The target was the crossover junction endodeoxyribonuclease RuvC from Lentisphaerota, possibly a single domain of it.

Target sequence: MIVLGIDTAIRCTGYGAVDFRSLNDIRILDCGVISNSAKLPHSECLRRLAGGVRQLISQFKPEALSLEDAFCSRNIKTAMILSLARGAVITIAAEASVPVYVYSPKTAKRAATGNGSASKEQVAALISSMLGINIKDIPLDATDALALAMCHGQVLIRPELKELLPKPV

Starting minibinder: MRRDYDSVAFRARLHGIKLIELPNGGAYLKRRTPDPEFPFIERNRYYRIRPDMTDAEIDALLARVIAEQ

Co-folded model of the target and the binder:
Amino acid sequence: MIVLGIDTAIRCTGYGAVDFRSLNDIRILDCGVISNSAKLPHSECLRRLAGGVRQLISQFKPEALSLEDAFCSRNIKTAMILSLARGAVITIAAEASVPVYVYSPKTAKRAATGNGSASKEQVAALISSMLGINIKDIPLDATDALALAMCHGQVLIRPELKELLPKPV
Amino acid sequence: MRRDYDSVAFRARLHGIKLIELPNGGAYLKRRTPDPEFPFIERNRYYRIRPDMTDAEIDALLARVIAEQ
């Protein structure tokens, strides 16, 4: 079962593809970062994000996308821009009939580490240990996306976590 | 008896592929895969080498990874 985690942003989107073969056999397949220069217009950033996500879905044929829930922001402009990036990703998932699940940052950390208040470094260290790879071999900006993939995969395979499964978007 | 990965690691490095040994006697191959159509995506692909794989299986895996774009 392959889950694609995506940490959506207009300028720097992380992703991670994880194969959940069993409780004791969880393998990272791919991770990376979609980067857009600050000089690019938002429409081009969205085009690149959508194109990149479409390619990742086509390649891995994931059974689900795992996204972070939107943060409440006092800046309406920032919230709207983040919503454009999320909308692009959700649209591409719908084209491919791939369900999208959304998790809060606290839920994602708790499912991945057992600690909803874990630091970014603690999350990265535990994910690297669970995937059996060196932490230095993971781009730092992909760590949150891997945590989202781990979150959804564990929610599906661990009975004690099934109550955390949200309705698909 | 730990496996000596030096020859496989050297051959992988000639093609821009890293080999990282694991404590259990296995390893993994890591490759950055540039995409001509999507150069703005930094991609990192990972391939597991199990401790119980034969030398022939490891050679076949490396050949497959080298052949992928």
């Amino acid at each position: 079962m392959i889950v694609l985690g995506i940490d959506t942003a207009i300028r720097c989107t992380g992703y991670g593809a994880v194969d959940f073969r069993s409780l004791n056999d969880i393998r990272i397949l791919d991770c990376g970062v979609i980067s857009n220069s600050a000089k690019l217009p938002h429409s081009e950033c969205l085009r690149r994000l959508a194109g990149g996500v479409r390619q990742l879905i086509s390649q891995f044929k994931p059974e689900a996308l795992s996204l972070e829930d939107a943060f409440c922001s006092r800046n309406i402009k920032t919230a709207m821009i983040l919503s454009l990036a999320r909308g692009a990703v959700i649209t591409i998932a719908a084209e491919a009939s791939v369900p999208v699940y959304v998790y809060s940052p606290k839920t994602a950390k708790r499912a991945a580490t057992g600690n909803g208040s874990a630091s970014k470094e603690q999350v990265a260290a535990l994910i690297s240990s669970m995937l059996g790879i060196n932490i230095k071999d993971i781009p730092l900006d992909a760590t949150d996306a891997l945590a989202l993939a781990m979150c959804h995969g564990q929610v599906l395979i661990r009975p004690e976590l099934k109550e955390l499964l949200p309705k698909p978007v | 008896m730990r496996r000596d990965y030096d020859s496989v690691a050297f051959r992988a490095r000639l093609h821009g592929i890293k080999l990282i040994e694991l404590p259990n006697g296995g390893a993994y191959l890591k490759r950055r895969t540039p995409d001509p159509e999507f150069p703005f995506i930094e991609r990192n692909r990972y391939y597991r080498i199990r401790p119980d794989m034969t030398d022939a299986e490891i050679d076949a895996l490396l050949a497959r990874v080298i052949a992928e774009q």

All structures and outcomes here were computed rather than measured, and real binding may differ from these predictions.

The first mutant, p.Phe38Ser + p.Phe40Leu + p.Arg48Met, came out behind the starting design in the prediction. In a binder loop, Phe38 had rested against target Gly51 and Gln55, and Phe40 against target Ile34 and Arg48. The binder's own Arg48, on strand 3, had hydrogen-bonded to the backbone of target Leu131. The mutant could not be placed reliably, leaving its contacts and the responsible swap unknown.

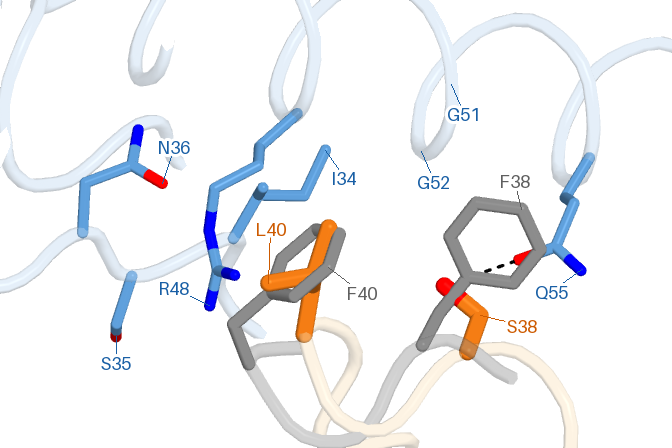
Swaps p.Phe38Ser + p.Phe40Leu near target Ile34, Arg48 and Gln55, with old side chains gray, new ones orange and target residues blue. In every panel, a dashed line is a polar contact in that particular model; only those that persist from model to model count as bonds in the text.

On its own, p.Phe40Asn was predicted to bind more tightly and became the running best. The loop gave up its aromatic contacts with target Ile34 and Arg48 but stayed paired with the backbone of target Ser35, to which the new amide added a hydrogen bond. A polar group may suit this strand edge better than a ring does.

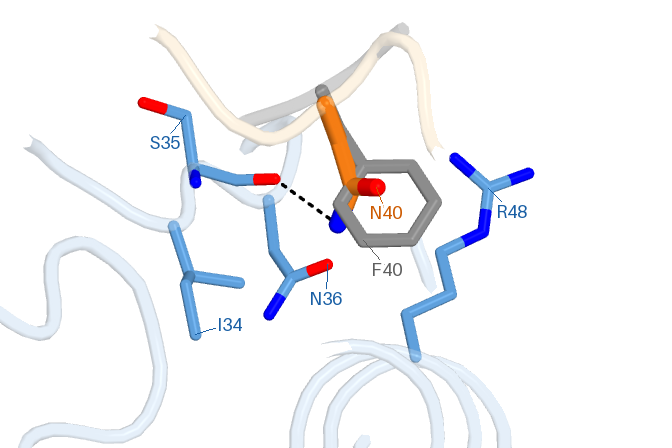
Swap p.Phe40Asn beside target Ile34, Ser35 and Arg48.

With p.Ile20Val + p.Glu42Met + p.Arg43Met, the prediction fell far behind the running best. Ile20, on binder strand 1, had touched target Ile133 and Asp137. On binder strand 3, Glu42 had paired with the backbone of target Val33, while Arg43 had formed a salt bridge to target Asp30 and a hydrogen bond to target Gln59. Methionine cannot make that bridge, a possible cause, though no dependable complex emerged to check it against.

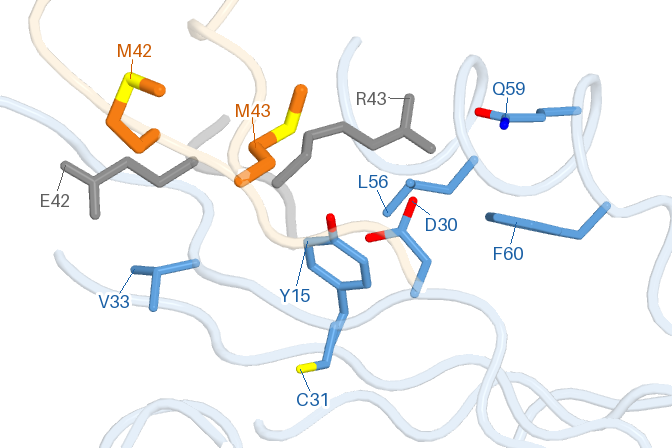
Swaps p.Glu42Met + p.Arg43Met, overlaid on the earlier pose, near target Asp30, Val33 and Gln59.

Predicted binding was far tighter for p.Lys30Leu, which was carried forward. On binder strand 2, lysine had hydrogen-bonded to the backbone of target Asp137, whereas leucine simply lay against that residue. Binder Arg32 gained a salt bridge to the same aspartate, so a neutral side chain may have preserved the packing while letting another charged group approach.

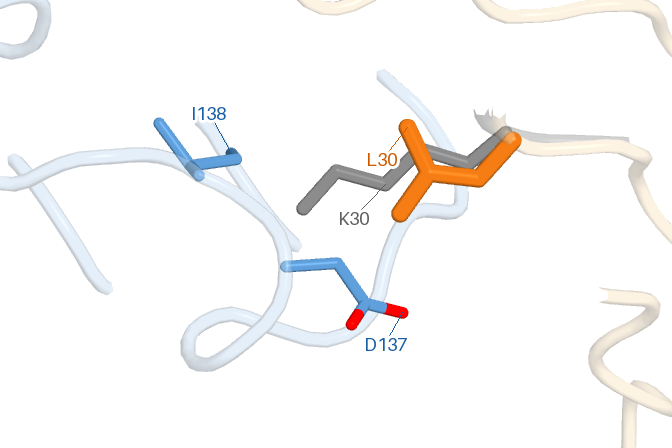
Swap p.Lys30Leu with target Asp137 and Ile138.

The mutant p.Ile41Phe + p.Glu42Leu + p.Tyr46Leu was predicted to bind far more weakly. Along binder strand 3, Phe41 occupied roughly the isoleucine's site by target Tyr15, Gly52 and Leu56, and Leu42 added contact with target Val33. Binder Leu46 lost the tyrosine's contacts with target Cys31 and Ile133 and its hydrogen bond to the target Asp137 backbone. Backbone pairing survived, which suggested a poorer side-chain fit without singling out a swap.

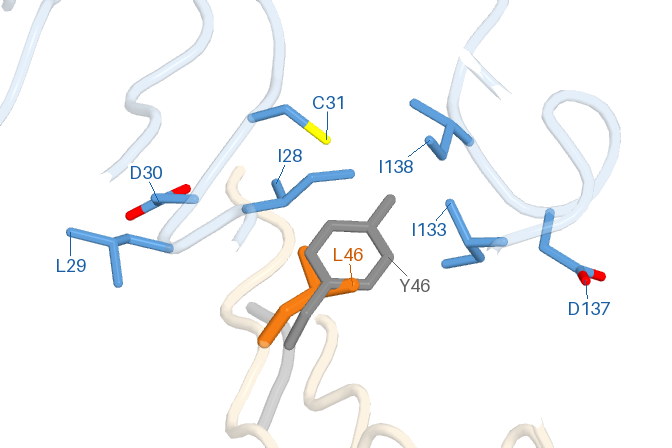
Swap p.Tyr46Leu among target Ile28, Cys31, Ile133 and Asp137.

Next, p.Asp4His + p.Arg48Tyr came out ahead in the prediction, and both swaps were kept. Binder position 4, in helix 1, had no consistent target contact before or after. On strand 3, binder Tyr48 lay against target Arg27, replacing the arginine's hydrogen bond to the target Leu131 backbone. Less positive charge near target Arg27 plausibly helped, although neither swap was tried alone.

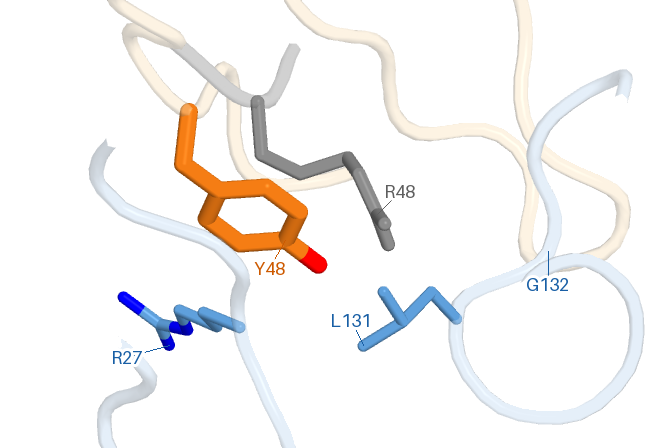
Swap p.Arg48Tyr near target Arg27 and Leu131.

The prediction put p.Ile20Met + p.Asn40Thr + p.Asn44Trp far behind the new running best. Binder Met20 only grazed target Ile133 and Asp137, and binder Thr40 lacked the side-chain hydrogen bond to target Ser35. On strand 3, binder Trp44 reached target Gly32, Ile138 and the Asp137 backbone but lost the asparagine's side-chain bond to the target Cys31 backbone. Any of these losses could have outweighed the added surface.

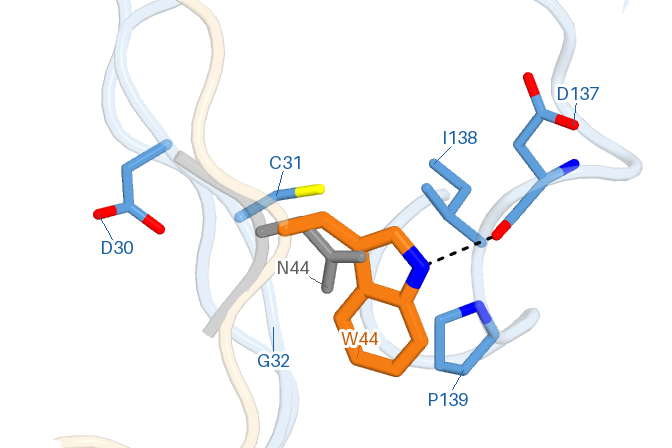
Swap p.Asn44Trp beside target Cys31, Gly32, Ile138 and Pro139.

For p.Arg45Asn, much weaker binding was predicted. Both side chains at this binder strand 3 position only skimmed target Leu29 and Asp30, with asparagine also brushing target Gln59. The contacts did not explain so large a drop, though longer-range attraction to the aspartate may have been lost with nothing to replace it.

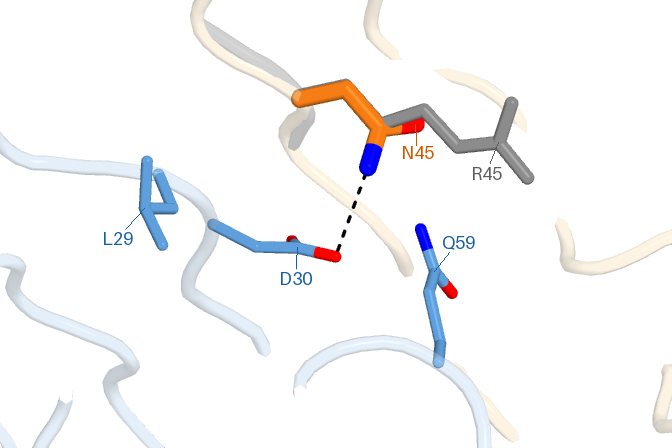
Swap p.Arg45Asn near target Leu29, Asp30 and Gln59.

The swap p.Tyr46Phe came out about level in the prediction, leaving the running best unchanged. Without its hydroxyl, the binder's ring lost the hydrogen bond to the target Asp137 backbone. It stayed against target Ile28 and Leu29 and exchanged contacts with target Asp30 and Cys31 for Ile133. The hydroxyl therefore seemed dispensable on this largely hydrophobic patch.

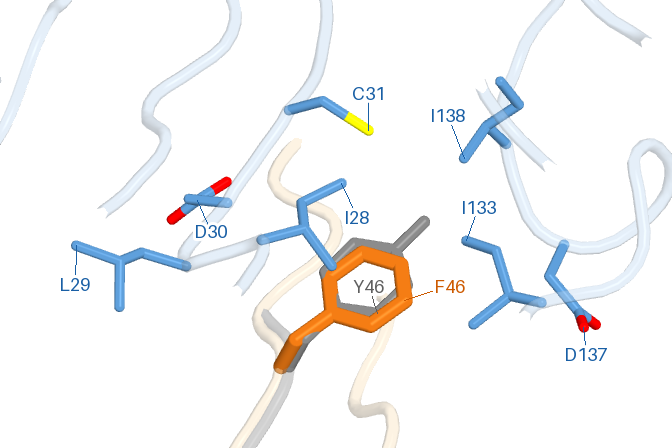
Swap p.Tyr46Phe among target Ile28, Leu29, Ile133 and Asp137.

Combining p.Phe38Thr + p.Asn44Tyr + p.Arg45Lys gave weaker predicted binding. Binder Thr38 still met target Gln55 but no longer Gly51, and binder Lys45 remained as peripheral as the arginine. Binder Tyr44 spread over target Gly32, Asp137 and Ile138 yet, like tryptophan, made no side-chain hydrogen bond to target Cys31. That shared loss was suggestive, but the accompanying swaps clouded it.

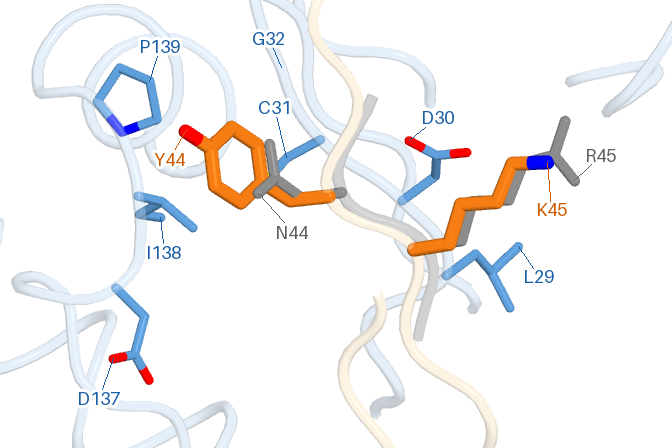
Swaps p.Asn44Tyr + p.Arg45Lys with target Asp30, Cys31 and Pro139.

The mutant p.Leu22Ile + p.Tyr28Glu + p.Tyr48Gln ended up behind in the prediction. Ile22, on binder strand 1, added contact with target Ile133, and binder Gln48 hydrogen-bonded to target Arg27. On binder strand 2, Glu28 still touched target Ile133 but lost both the tyrosine's packing against target Ile28 and its hydrogen bond to that residue's backbone. These losses may have exceeded the gains, though the swaps could not be separated.

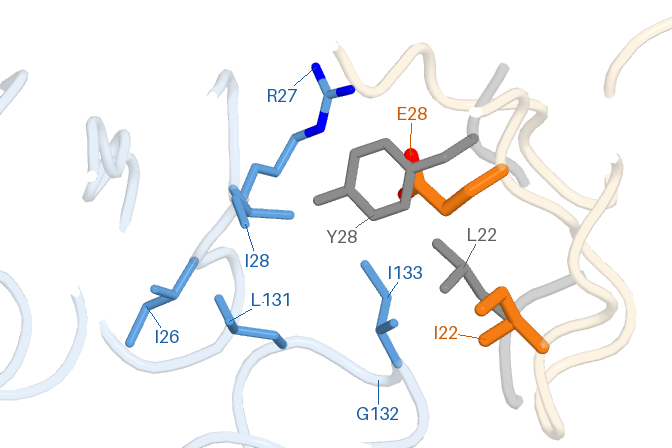
Swaps p.Leu22Ile + p.Tyr28Glu near target Ile28, Gly132 and Ile133.

With p.Tyr28Phe, the design was predicted to bind far more weakly. Binder Tyr28 had sat against target Ile28 and Ile133 and hydrogen-bonded to the backbone of the former. The mutant had no trustworthy placement, but since only the hydroxyl was removed, that bond probably helped anchor the running best.

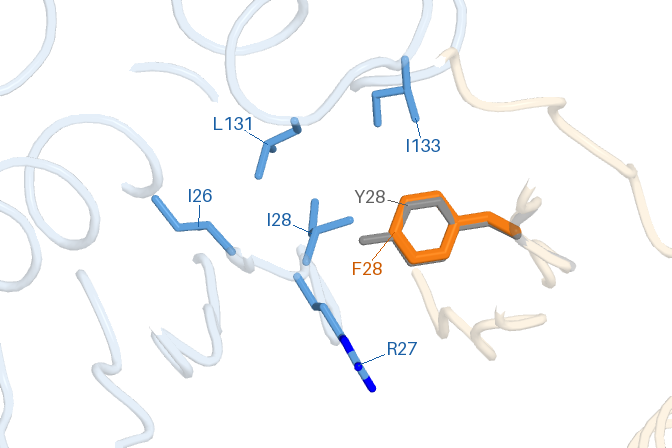
Swap p.Tyr28Phe, overlaid on the earlier pose, beside target Ile28 and Ile133.

In the prediction, p.Asn44Val came out far behind. The binder's valine kept the backbone pairing with target Cys31 and the contact with target Pro139, but lost the side-chain hydrogen bond and packing to the cysteine. Valine generally favors strands, so the result pointed to a specific need for the amide's bond, which tryptophan and tyrosine had also lacked.

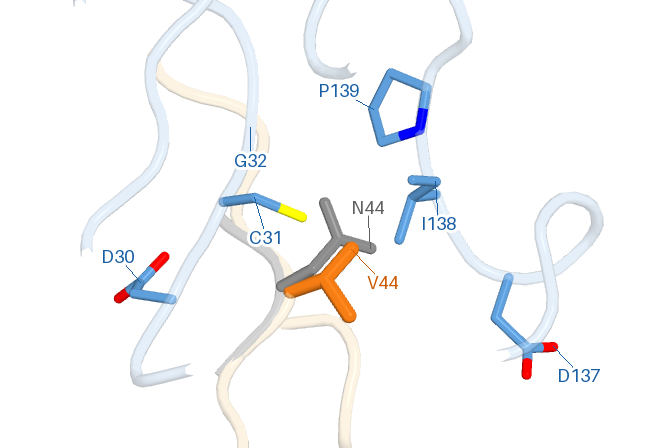
Swap p.Asn44Val with target Cys31 and Pro139.

Predicted binding weakened sharply with p.Arg43Met. The binder's methionine made only glancing contacts where arginine had formed a salt bridge to target Asp30 and a hydrogen bond to target Gln59. These polar partners appeared to need more than a long side chain, and this swap alone might have accounted for the earlier triple mutant containing it.

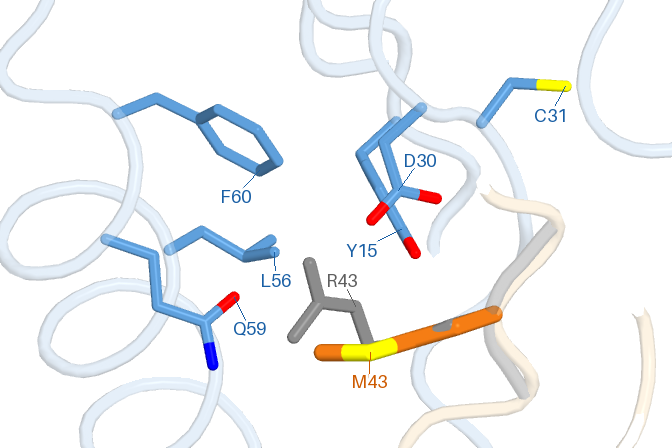
Swap p.Arg43Met among target Tyr15, Asp30 and Gln59.

The mutant p.Arg45Glu landed far behind the running best in the prediction. Binder Arg45 had lain at the fringe of target Leu29 and Asp30, and no reliable arrangement was found with glutamate. Repulsion from the aspartate was a plausible cause, although it could not explain the drop with neutral asparagine.

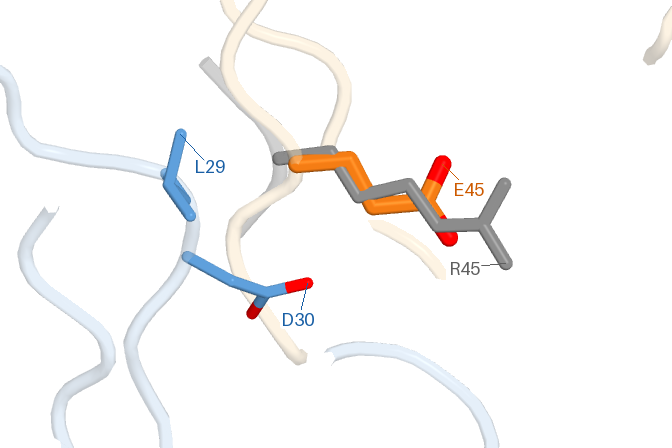
Swap p.Arg45Glu, overlaid on the earlier pose, near target Leu29 and Asp30.

Combining p.Phe38Asn + p.Arg45Phe + p.Tyr46Phe gave tighter predicted binding, and this mutant became the running best. In the binder loop, Asn38 replaced ring packing with a hydrogen bond to target Gln55, which also gained one from binder Asp35. Binder Phe45 settled against target Asp30, and binder Phe46 against target Ile28, Leu29 and Ile133. Since p.Tyr46Phe alone had been neutral, the gain probably involved one or both of the other swaps. A positive charge at binder position 45 was evidently not essential in this combination.

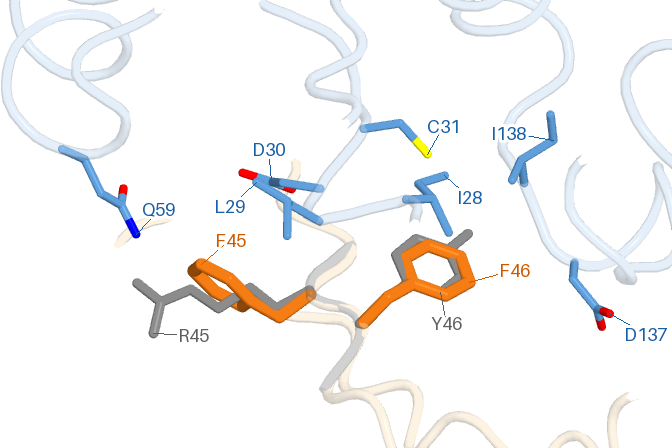
Swaps p.Arg45Phe + p.Tyr46Phe beside target Ile28, Leu29 and Asp30.

Against that design, p.Leu22Asp was predicted to bind more weakly. This binder strand 1 residue touched target Gly132 before and after, and binder Tyr28 even gained a hydrogen bond to the target Leu131 backbone. The contacts offered no clear reason, though holding a charge against the target without a partner may have been costly.

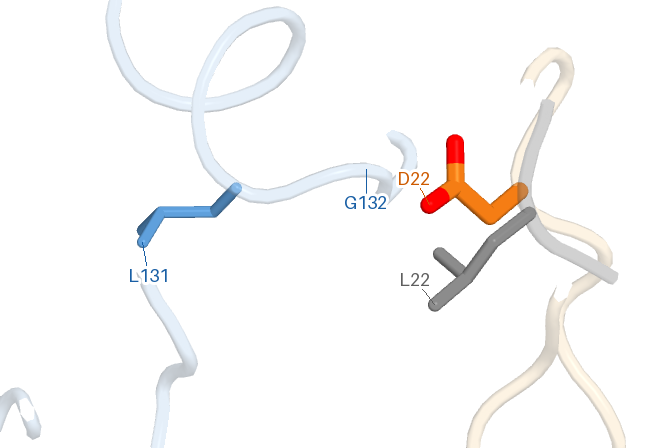
Swap p.Leu22Asp near target Leu131 and Gly132.

The pair p.Arg32Asn + p.Glu37Lys came out behind in the prediction. On binder strand 2, Arg32 had hydrogen-bonded to the target Asp137 backbone, whereas the shorter asparagine made no lasting contact. Binder loop position 37 only brushed target Gln55 with either charge. The lost reach may have mattered, but an effect of the charge reversal could not be excluded.

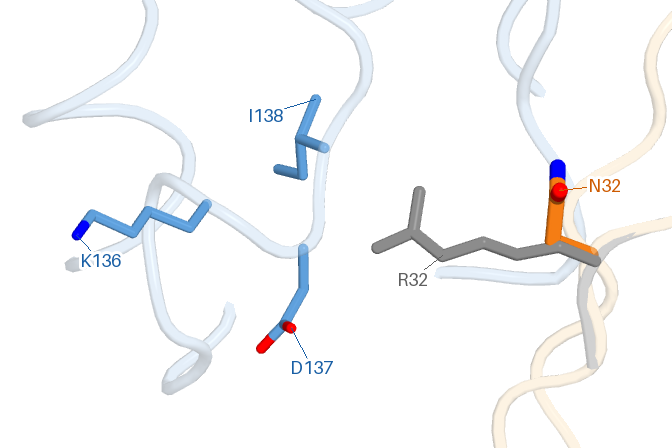
Swap p.Arg32Asn with target Lys136, Asp137 and Ile138.

The overall best carried p.Asp4His + p.Lys30Leu + p.Phe38Asn + p.Phe40Asn + p.Arg45Phe + p.Tyr46Phe + p.Arg48Tyr. It was predicted to bind far more tightly than the start, with a confidently modelled interface.

Final sequence: MRRHYDSVAFRARLHGIKLIELPNGGAYLLRRTPDPENPNIERNFFYYIRPDMTDAEIDALLARVIAEQ

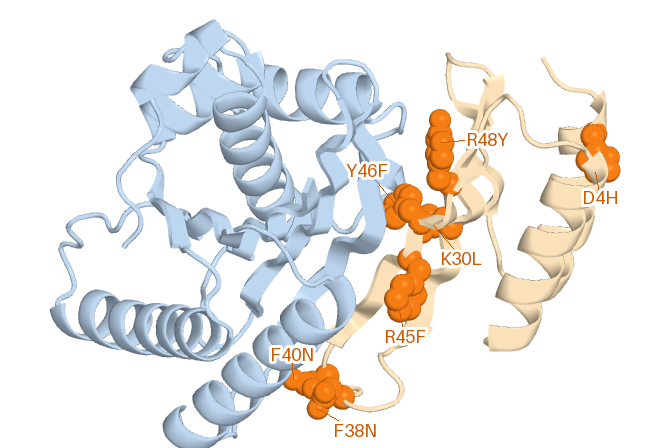
The whole final complex, with the target pale blue, the binder pale orange and side chains that differ from the start as orange spheres.

Taken together, the predictions favored a binder whose strand 3 and preceding loop paired with the target backbone, through binder positions 40, 42, 44 and 46 opposite target Ser35, Val33, Cys31 and Leu29. Single swaps supported specific polar side chains around this pairing: binder Asn40, Asn44 and Tyr28 for hydrogen bonds to the target backbone, and binder Arg43 for target Asp30 and Gln59. They also favored leucine over the charged alternatives tried at binder positions 22 and 30, beside target Gly132 and Asp137, and accepted either tyrosine or phenylalanine at binder position 46.

Support was less direct, coming only from combined swaps, for binder Ile20 and Ile41 as hydrophobic contacts, binder Arg32 and Asn38 as partners for target Asp137 and Gln55, and binder Phe45 and Tyr48 against target Asp30 and Arg27. On the binder, the predictions disfavored removing the Tyr28 hydroxyl, the Arg43 charge or the Asn44 amide, placing an acid at position 22 or 45, and putting asparagine at position 45.